Interviewer: The target is a bacterial parvulin-like PPIase, with this sequence: MADQVGAAHILLMYAGSARSTATRSKEEALQQIKDMKTEIDNGADFGELAQQHSDCPSGASGGDLGTFGRGQMVPEFEQAAFSMEVGATSDVVETDFGYHLIQRTA

The starting antibody Fv, numbered sequentially along each chain, is: VH: EVQLVQSGAEVKKPGSSVKVSCKASGGTFSSYIISWVRQAPGQGLEWMGAIFVASGTTNYAQKFQGRVTITADESTSTAYMELSSLRSEDTAVYYCARTGKGEYGLDYWGQGTLVTVSS VL: NFMLTQPHSVSESPGKTVTISCTRSSGNIASSYVQWYQQRPGSAPTTVIYENNKRPSGVPDRFSGSIDSSSNSASLTISGLKTEDEADYYCQSSIFPSIIYIFGGGTKLTVL

Here is the predicted structure of the unmutated complex.
């Protein structure tokens, strides 16, 4: 197993999630991130969706987080990113910050 | 106006523990991330760890993992940092600092607490 | 975790311009916002730049910030240097999604 992985993500925060100023409800965030997963599964570009919708500053760069090791990201995010094959897009991942889609880039 | 007021200076012996408090006022404490940052004499800023007050979720810098415990008490709007197994190289000014809702850095800082570790 | 590398010291004359660099060792500088802090002796740090290039209220517009993805770095630029700008300057970034903050080693600015 690699000690480092590369990933991109899309984050939707909701009212009350960590660090959030979002006004969407938790239920709305979940539905929206699920809809994006469906769009990506049907061929939509992950990076374009990140630019349009992500609440993370990485969204401006297509959601790119670069490379990172274990112990750096919150556990739920780390578990998903390190268990994925390169090129895959995750199912919805929930963290304290909100809902994520993760794409393994390396 | 957000303010962070820390407990006073401490002199400690090697092997002991110190617990520094950080009382917040002027905002919604439960929405804060409280970080602890230390600065040894003549040295740079060193992030030690943080707590998201609402959930109690903590992250610690790997260097301090196992020695630092960060807690928060919402009823008193006070965060705490406890550092155990003190050594002389732990002599530093310890700052608390917050990240507020929608912020990405440390926008308010406490005044600092000098902890001196000497035999 | 990544490191942020700053020059140990820089100096320049009053009225001139200085740029302090902050190079990120791994990952992408643009994946997180960069802050810059000013610290005078005996005082807590204060923010001079947040979100890469924004100034808090009360910070003069002669302070500016930028990032450069090609060199994986951030820069603090101070123009029209005044003797009061003499201080230590720290860059800071973060690992997200996480609540881990990373500081640069700091730069001592001397105004000759």
């Amino acid at each position: 197993m690699a000690d480092q992985v590369g990933a991109a993500h899309i984050l939707l925060m909701y009212a009350g999630s960590a660090r959030s100023t979002a006004t969407r409800s938790k239920e709305e965030a979940l539905q929206q991130i699920k809809d994006m997963k469906t769009e990506i599964d049907n061929g939509a570009d992950f990076g374009e969706l990140a630019q349009q919708h992500s609440d993370c500053p990485s969204g401006a760069s297509g959601g790119d987080l670069g490379t990172f090791g274990r112990g750096q990201m919150v556990p739920e995010f780390e578990q998903a990113a390190f268990s994925m094959e390169v090129g895959a897009t995750s199912d919805v991942v929930e963290t304290d910050f909100g809902y994520h889609l993760i794409q393994r880039t390396a | 106006e957000v303010q962070l007021v820390q407990s006073g200076a401490e002199v400690k012996k090697p092997g002991s523990s110190v617990k520094v408090s950080c009382k917040a006022s002027g905002g919604t404490f439960s929405s804060y991330i409280i970080s602890w940052v230390r600065q040894a004499p003549g040295q740079g800023l060193e992030w030690m760890g943080a707590i998201f007050v609402a959930s109690g979720t903590t992250n610690y810098a790997q260097k301090f993992q196992g020695r630092v415990t960060i807690t928060a008490d919402e009823s008193t709007s006070t965060a705490y940092m406890e550092l155990s197994s003190l050594r002389s190289e732990d002599t530093a000014v310890y700052y608390c600092a917050r990240t507020g809702k929608g912020e990405y850095g440390l926008d308010y800082w406490g005044q600092g607490t000098l902890v001196t570790v000497s035999s | 975790n990544f490191m942020l590398t700053q020059p140990h010291s820089v100096s320049e004359s009053p009225g001139k311009t200085v740029t302090i660099s902050c190079t990120r060792s791994s990952g992408n500088i643009a994946s997180s916002y960069v802050q810059w802090y000013q610290q005078r002796p005996g005082s807590a740090p204060t923010t001079v730049i947040y979100e890469n290039n924004k100034r808090p209220s009360g910070v003069p517009d002669r302070f500016s910030g930028s990032i450069d993805s090609s060199s994986n770095s951030a820069s603090l630029t101070i123009s029209g240097l005044k003797t009061e700008d003499e201080a230590d300057y720290y860059c800071q970034s973060s690992i997200f999604p996480s609540i881990i903050y990373i500081f640069g080693g700091g730069t001592k600015l001397t105004v000759l």

Designer: All structures and outcomes here are computed predictions, untested by experiment.

Interviewer: Is the mutant combining heavy Thr57 to His and light Ser31 to His a predicted gain, a loss or neutral for binding?

Designer: Neutral. In CDR-H2, heavy His57 hydrogen bonds to target Asp96, as the threonine does. In CDR-L1, light Ser31 only grazes the target, whereas histidine rests against target Asp64 and Leu65 and hydrogen bonds to their backbone. These added contacts bring no evident benefit, and neither mutation is kept.

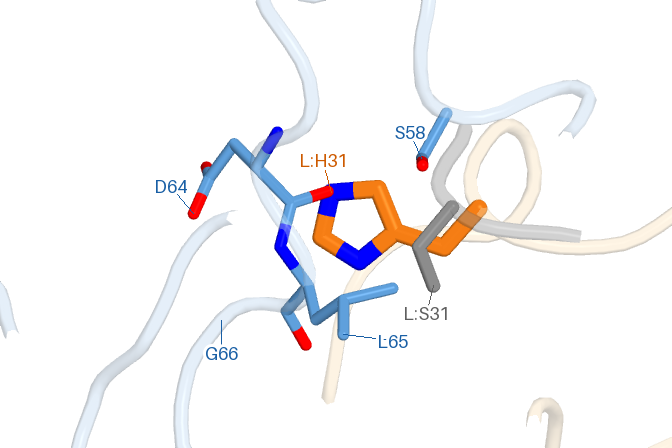
Light Ser31 to His near target Ser58, Asp64 and Leu65, with the old side chain gray, the new one orange and target residues blue. Dashes in these pictures mark polar contacts in a single prediction; the text follows the consensus of the predictions, so the two can differ.

Interviewer: Does light Ser98 to Glu leave predicted binding better or worse than the running best?

Designer: Far worse. This CDR-L3 serine lies against target Met73 and hydrogen bonds to the backbone of target Gln72. Glutamate trades those contacts for a salt bridge with target Arg19, and neighbouring light Pro97 loses its backbone hydrogen bond with target Val74. The longer side chain probably unseats the loop.

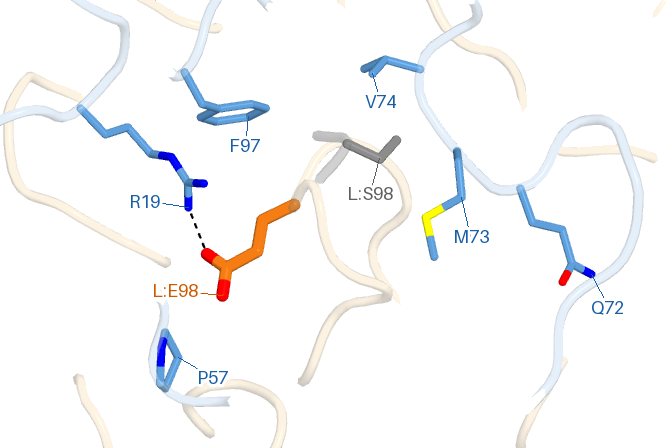
Light Ser98 to Glu, with target Arg19, Gln72, Met73 and Val74.

Interviewer: With light Phe96 to Lys and light Ile100 to His, which way is binding expected to move?

Designer: Downward. In CDR-L3, light Phe96 nestles among target His9, Leu11, Arg19, Cys56 and Phe97. Lysine reaches target Leu11, Met13 and Cys56, but brings its positive charge close to that of Arg19. Light His100 retains the isoleucine's contact with target Gln72, and new contacts elsewhere do not compensate. The lost ring and charge repulsion are plausible causes, though neither mutation is isolated.

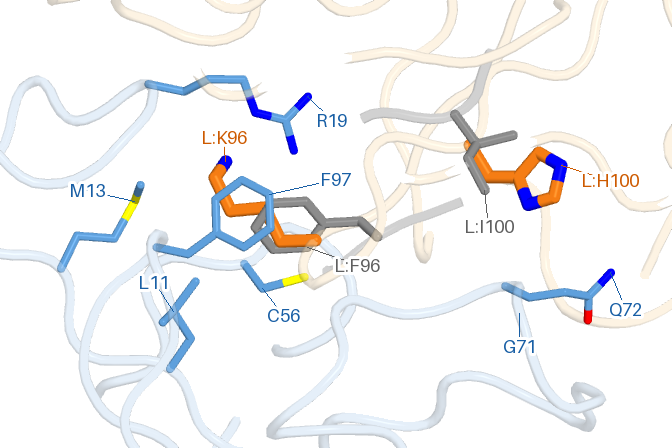
Light Phe96 to Lys and light Ile100 to His, with target Leu11, Arg19, Cys56 and Gln72.

Interviewer: Is heavy Thr57 to His alone predicted to bind worse than the running best?

Designer: No, it is about equivalent. Either side chain hydrogen bonds to target Asp96, so the larger ring seems to add nothing. Threonine stays.

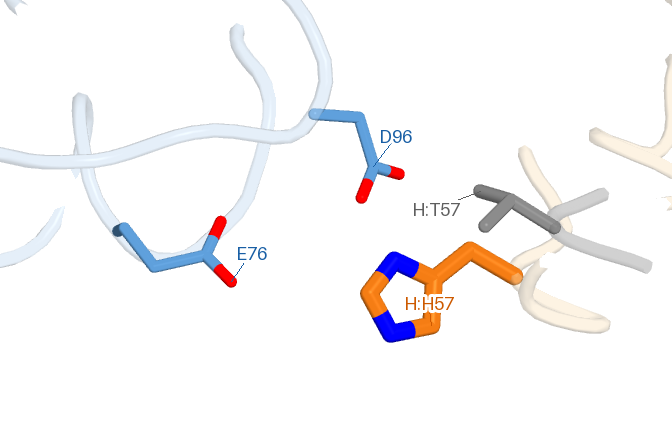
Heavy Thr57 to His, with target Glu76 and Asp96.

Interviewer: How do the predictions class heavy Tyr104 to Phe: gain, loss or neutral?

Designer: Neutral. Both rings at this CDR-H3 position lean on target Pro57, which suggests the hydroxyl is dispensable. The starting design remains the running best.

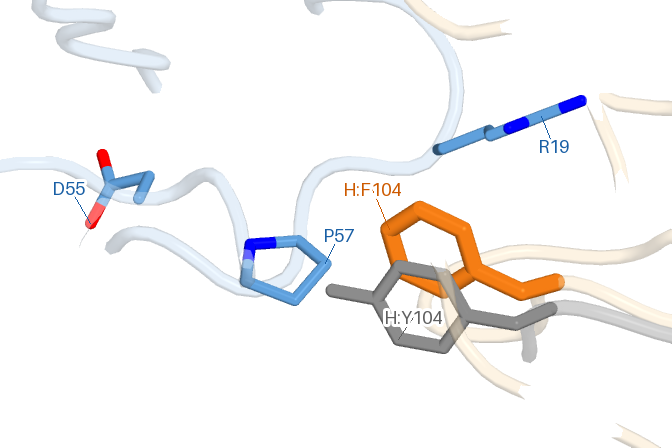
Heavy Tyr104 to Phe, with target Arg19, Asp55 and Pro57.

Interviewer: Is modelled binding better or worse with heavy Gly102 to Tyr and light Pro97 to Asp?

Designer: Worse. Heavy Gly102 in CDR-H3 makes a backbone hydrogen bond with target Arg19, while tyrosine finds no lasting contact. Light Pro97 sits in a pocket of target His9, Met73, Phe77, Phe97 and His100, its backbone bonded to target Val74. Aspartate keeps only target Phe77 and His100. Burying a charge there is probably costly, but either mutation could be responsible.

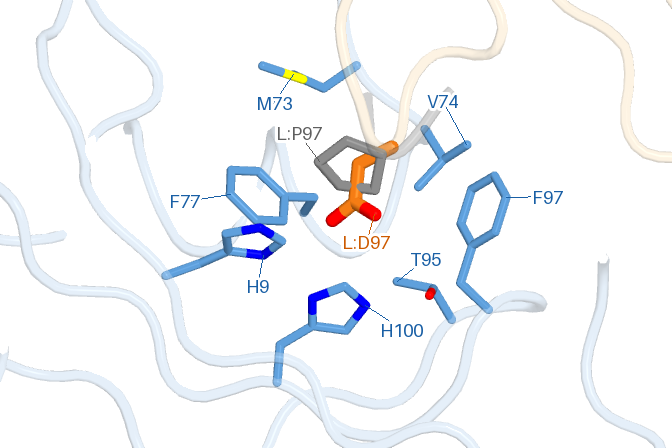
Light Pro97 to Asp, with target His9, Met73, Phe77 and His100.

Interviewer: What direction does predicted binding take with light Pro97 to His?

Designer: It deteriorates. Histidine touches target His9, Val74 and Phe97, but gives up Met73, Phe77, His100 and the backbone bond to Val74. Contacts also shift elsewhere, with heavy Thr57 releasing target Asp96. I infer that the pocket suits proline's compact, rigid shape.

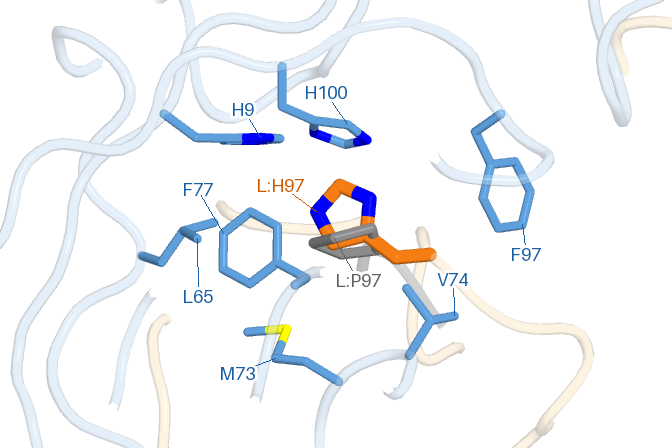
Light Pro97 to His, with target His9, Val74, Phe77 and Phe97.

Interviewer: Is the mutant with heavy Thr99 to Glu and heavy Glu103 to Tyr expected to bind worse than the running best?

Designer: No, better. Both original CDR-H3 residues merely brush target Arg19. Heavy Glu99 now forms a salt bridge with it, while heavy Tyr103 hydrogen bonds to the backbone of target Asp55 and takes over from heavy Tyr104 against target Pro57. Charge pairing and an aromatic ring against proline may both help, though their shares cannot be separated. Both mutations carry forward.

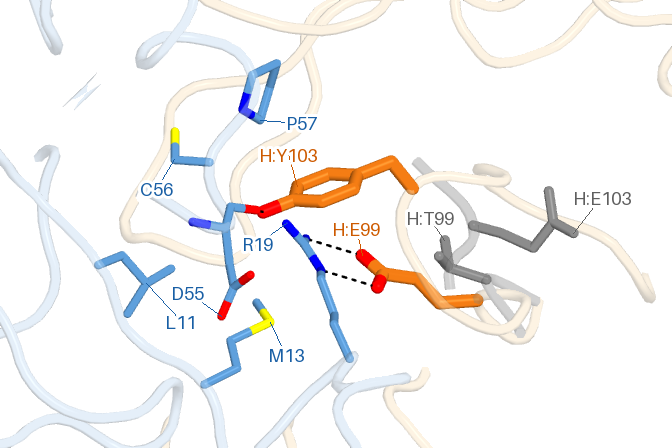
Heavy Thr99 to Glu and heavy Glu103 to Tyr, with target Arg19, Asp55 and Pro57.

Interviewer: On that background, is light Pro97 to Val a computed gain, a loss or neutral?

Designer: A loss. Valine preserves the backbone bond with target Val74 and contact with Met73, Phe77 and Phe97, but no longer reaches target His9 or His100. Heavy Gly102 also loses its bond with target Arg19. Being small and nonpolar is apparently not enough to replace proline.

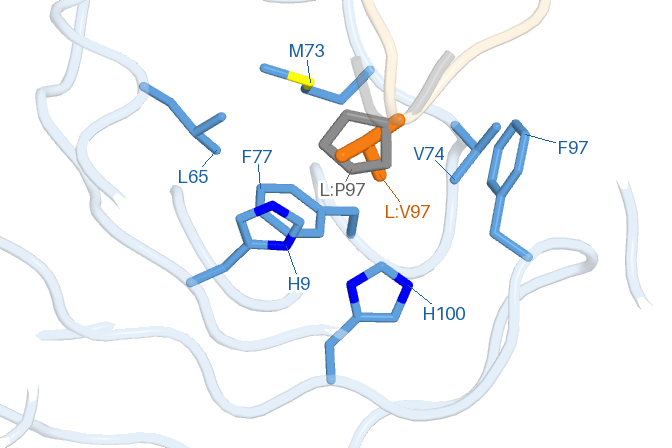
Light Pro97 to Val, with target His9, Met73, Phe77 and His100.

Interviewer: Does heavy Asn59 to Leu make for better or worse predicted binding?

Designer: Better. This CDR-H2 asparagine hardly reaches target Gly71 and Gln72, whereas leucine settles against target Val74. Nearby, heavy Phe52 gains target Val74 and Phe97, and heavy Thr57 exchanges its bond to target Asp96 for contact with Pro75, although light Ile99 loses target Phe97. Better coverage of this nonpolar patch is the likely benefit. Leucine joins the running best.

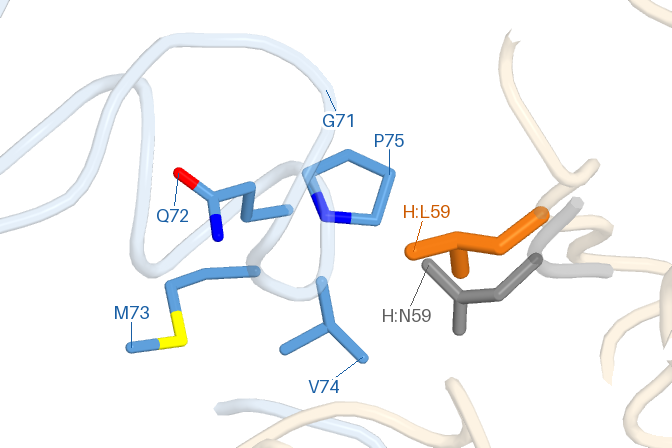
Heavy Asn59 to Leu, with target Gly71, Gln72, Val74 and Pro75.

Interviewer: Which way, if any, does light Tyr101 to Phe shift modelled binding?

Designer: There is no appreciable shift. This CDR-L3 tyrosine hydrogen bonds to target Arg19 in the starting design, but in the running best it only skims that residue, as does phenylalanine. The hydroxyl seems to matter little in this setting. Tyrosine stays.

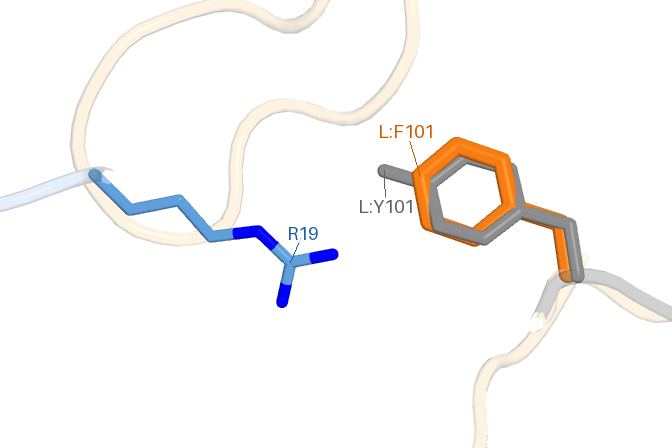
Light Tyr101 to Phe, with target Arg19.

Interviewer: Is light Tyr33 to Asn together with light Pro97 to Gly predicted to be worse than the running best?

Designer: Yes, it is worse. In CDR-L1, light Tyr33 rests on target Pro57, which asparagine scarcely reaches. Light Gly97 makes a backbone hydrogen bond to target Arg19 but loses the proline's pocket contacts and its bond with target Val74. Light Ile95 and Phe96 shed contacts too. An emptied pocket and a looser loop could explain this, though the lost tyrosine may contribute.

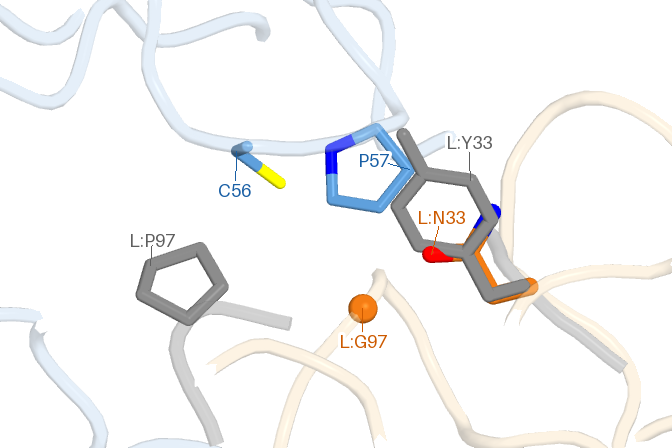
Light Pro97 to Gly and light Tyr33 to Asn, with target Cys56 and Pro57 and the old binder laid onto the new pose.

Interviewer: Gain, loss or neutral: what is the prediction for light Ser98 to Trp?

Designer: A large loss. Tryptophan still touches target Met73, and its backbone still bonds to target Arg19, but the serine's hydrogen bond to the backbone of target Gln72 disappears. So does the bond between light Pro97 and target Val74. Glutamate breaks the same bonds, suggesting that a small hydrogen bond donor here keeps the loop seated.

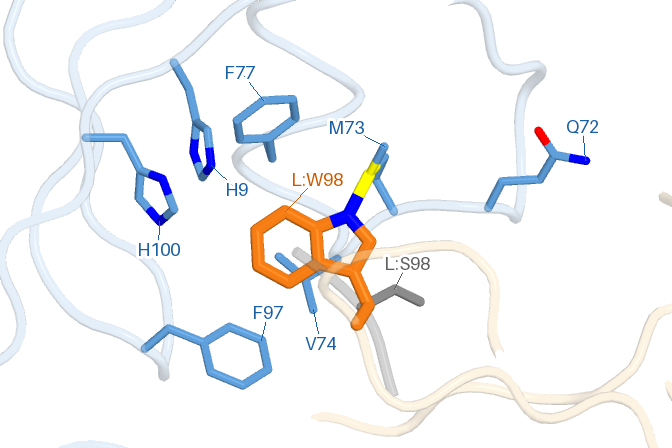
Light Ser98 to Trp, with target Gln72, Met73 and Val74.

Interviewer: Should we expect better or worse binding from heavy Phe52 to Lys?

Designer: Worse. This CDR-H2 ring touches target Ala18, Val74, Asp96 and Phe97. Lysine retains only target Asp96, without forming a salt bridge. A charged group may be poorly accommodated in these largely nonpolar surroundings, and the running best is unchanged.

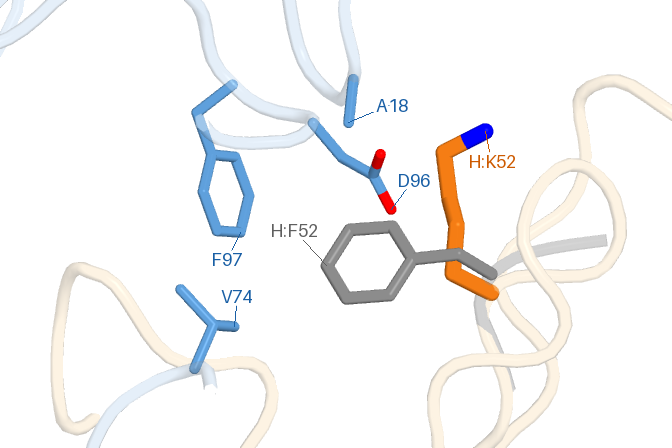
Heavy Phe52 to Lys, with target Ala18, Val74, Asp96 and Phe97.

Interviewer: In which direction does light Pro97 to Ile take computed binding?

Designer: Sharply downward. Isoleucine meets target His9, Met73, Phe77 and Phe97, but loses Leu65, His100 and the backbone bond with Val74. CDR-H3 suffers too: heavy Gly102 loses its bond with target Arg19, and heavy Tyr103 leaves target Asp55 and Pro57. Proline's ring may set a loop shape on which both chains depend.

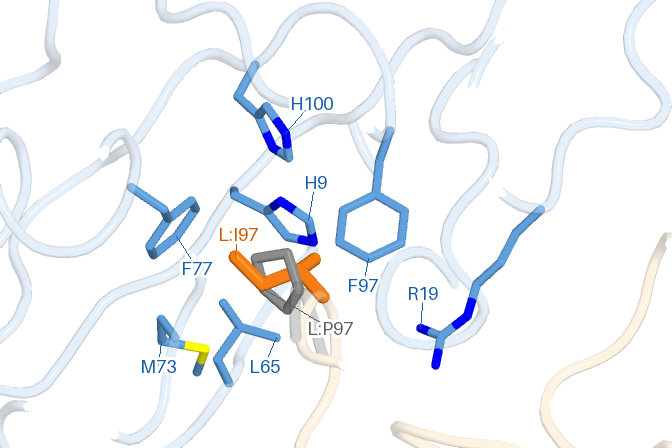
Light Pro97 to Ile, with target His9, Leu65, Phe77 and His100.

Interviewer: Is heavy Phe52 to Ile a worse predicted binder than the running best?

Designer: No, it is better, and it is kept. Isoleucine touches target Asp96 and gives up the ring's contacts with target Ala18, Val74 and Phe97. Lysine does the same, so the contacts do not explain the gain. Perhaps a compact, uncharged side chain simply fits more comfortably.

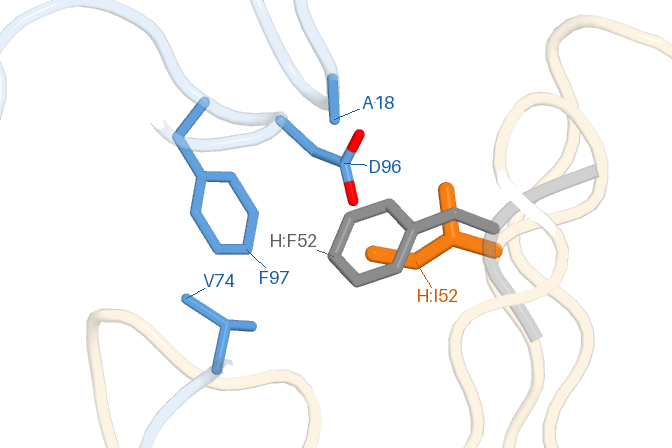
Heavy Phe52 to Ile, with target Ala18, Val74, Asp96 and Phe97.

Interviewer: Which design ranks best overall?

Designer: The one carrying heavy Phe52 to Ile, Asn59 to Leu, Thr99 to Glu and Glu103 to Tyr, with the light chain unchanged. It is predicted to bind far better than the start, and its interface is modelled with confidence. Its sequence is: VH: EVQLVQSGAEVKKPGSSVKVSCKASGGTFSSYIISWVRQAPGQGLEWMGAIIVASGTTLYAQKFQGRVTITADESTSTAYMELSSLRSEDTAVYYCAREGKGYYGLDYWGQGTLVTVSS VL: NFMLTQPHSVSESPGKTVTISCTRSSGNIASSYVQWYQQRPGSAPTTVIYENNKRPSGVPDRFSGSIDSSSNSASLTISGLKTEDEADYYCQSSIFPSIIYIFGGGTKLTVL

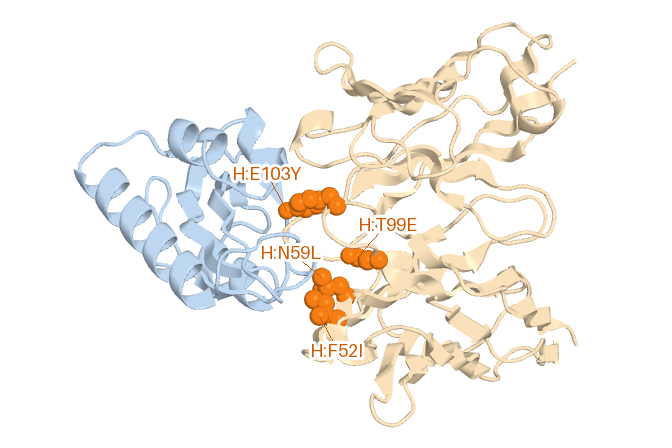
The final complex, with the target pale blue, the binder pale orange and side chains that differ from the start as orange spheres.

Interviewer: What does this target want from a binder?

Designer: The predictions favor an interface anchored by CDR-L3. Light Pro97 fills the target pocket lined by His9, Leu65, Met73, Phe77, Phe97 and His100, while small, polar light Ser98 bonds to the backbone of target Gln72. Beside them, aromatic light Phe96 covers target Leu11 and Cys56, though its value is inferred from a double mutant.

On the heavy chain, they favor aliphatic side chains at 52 and 59, the latter against target Val74. They also favor the combination of an acid at heavy 99, facing target Arg19, and tyrosine at heavy 103, against target Pro57. Histidine at heavy 57 and phenylalanine at heavy 104 or light 101 make little difference.

They argue against lysine at heavy 52 and, less certainly, a positive charge beside target Arg19. Above all, they disfavor a long or bulky side chain at light 98 and the replacement of light Pro97, even by another nonpolar residue.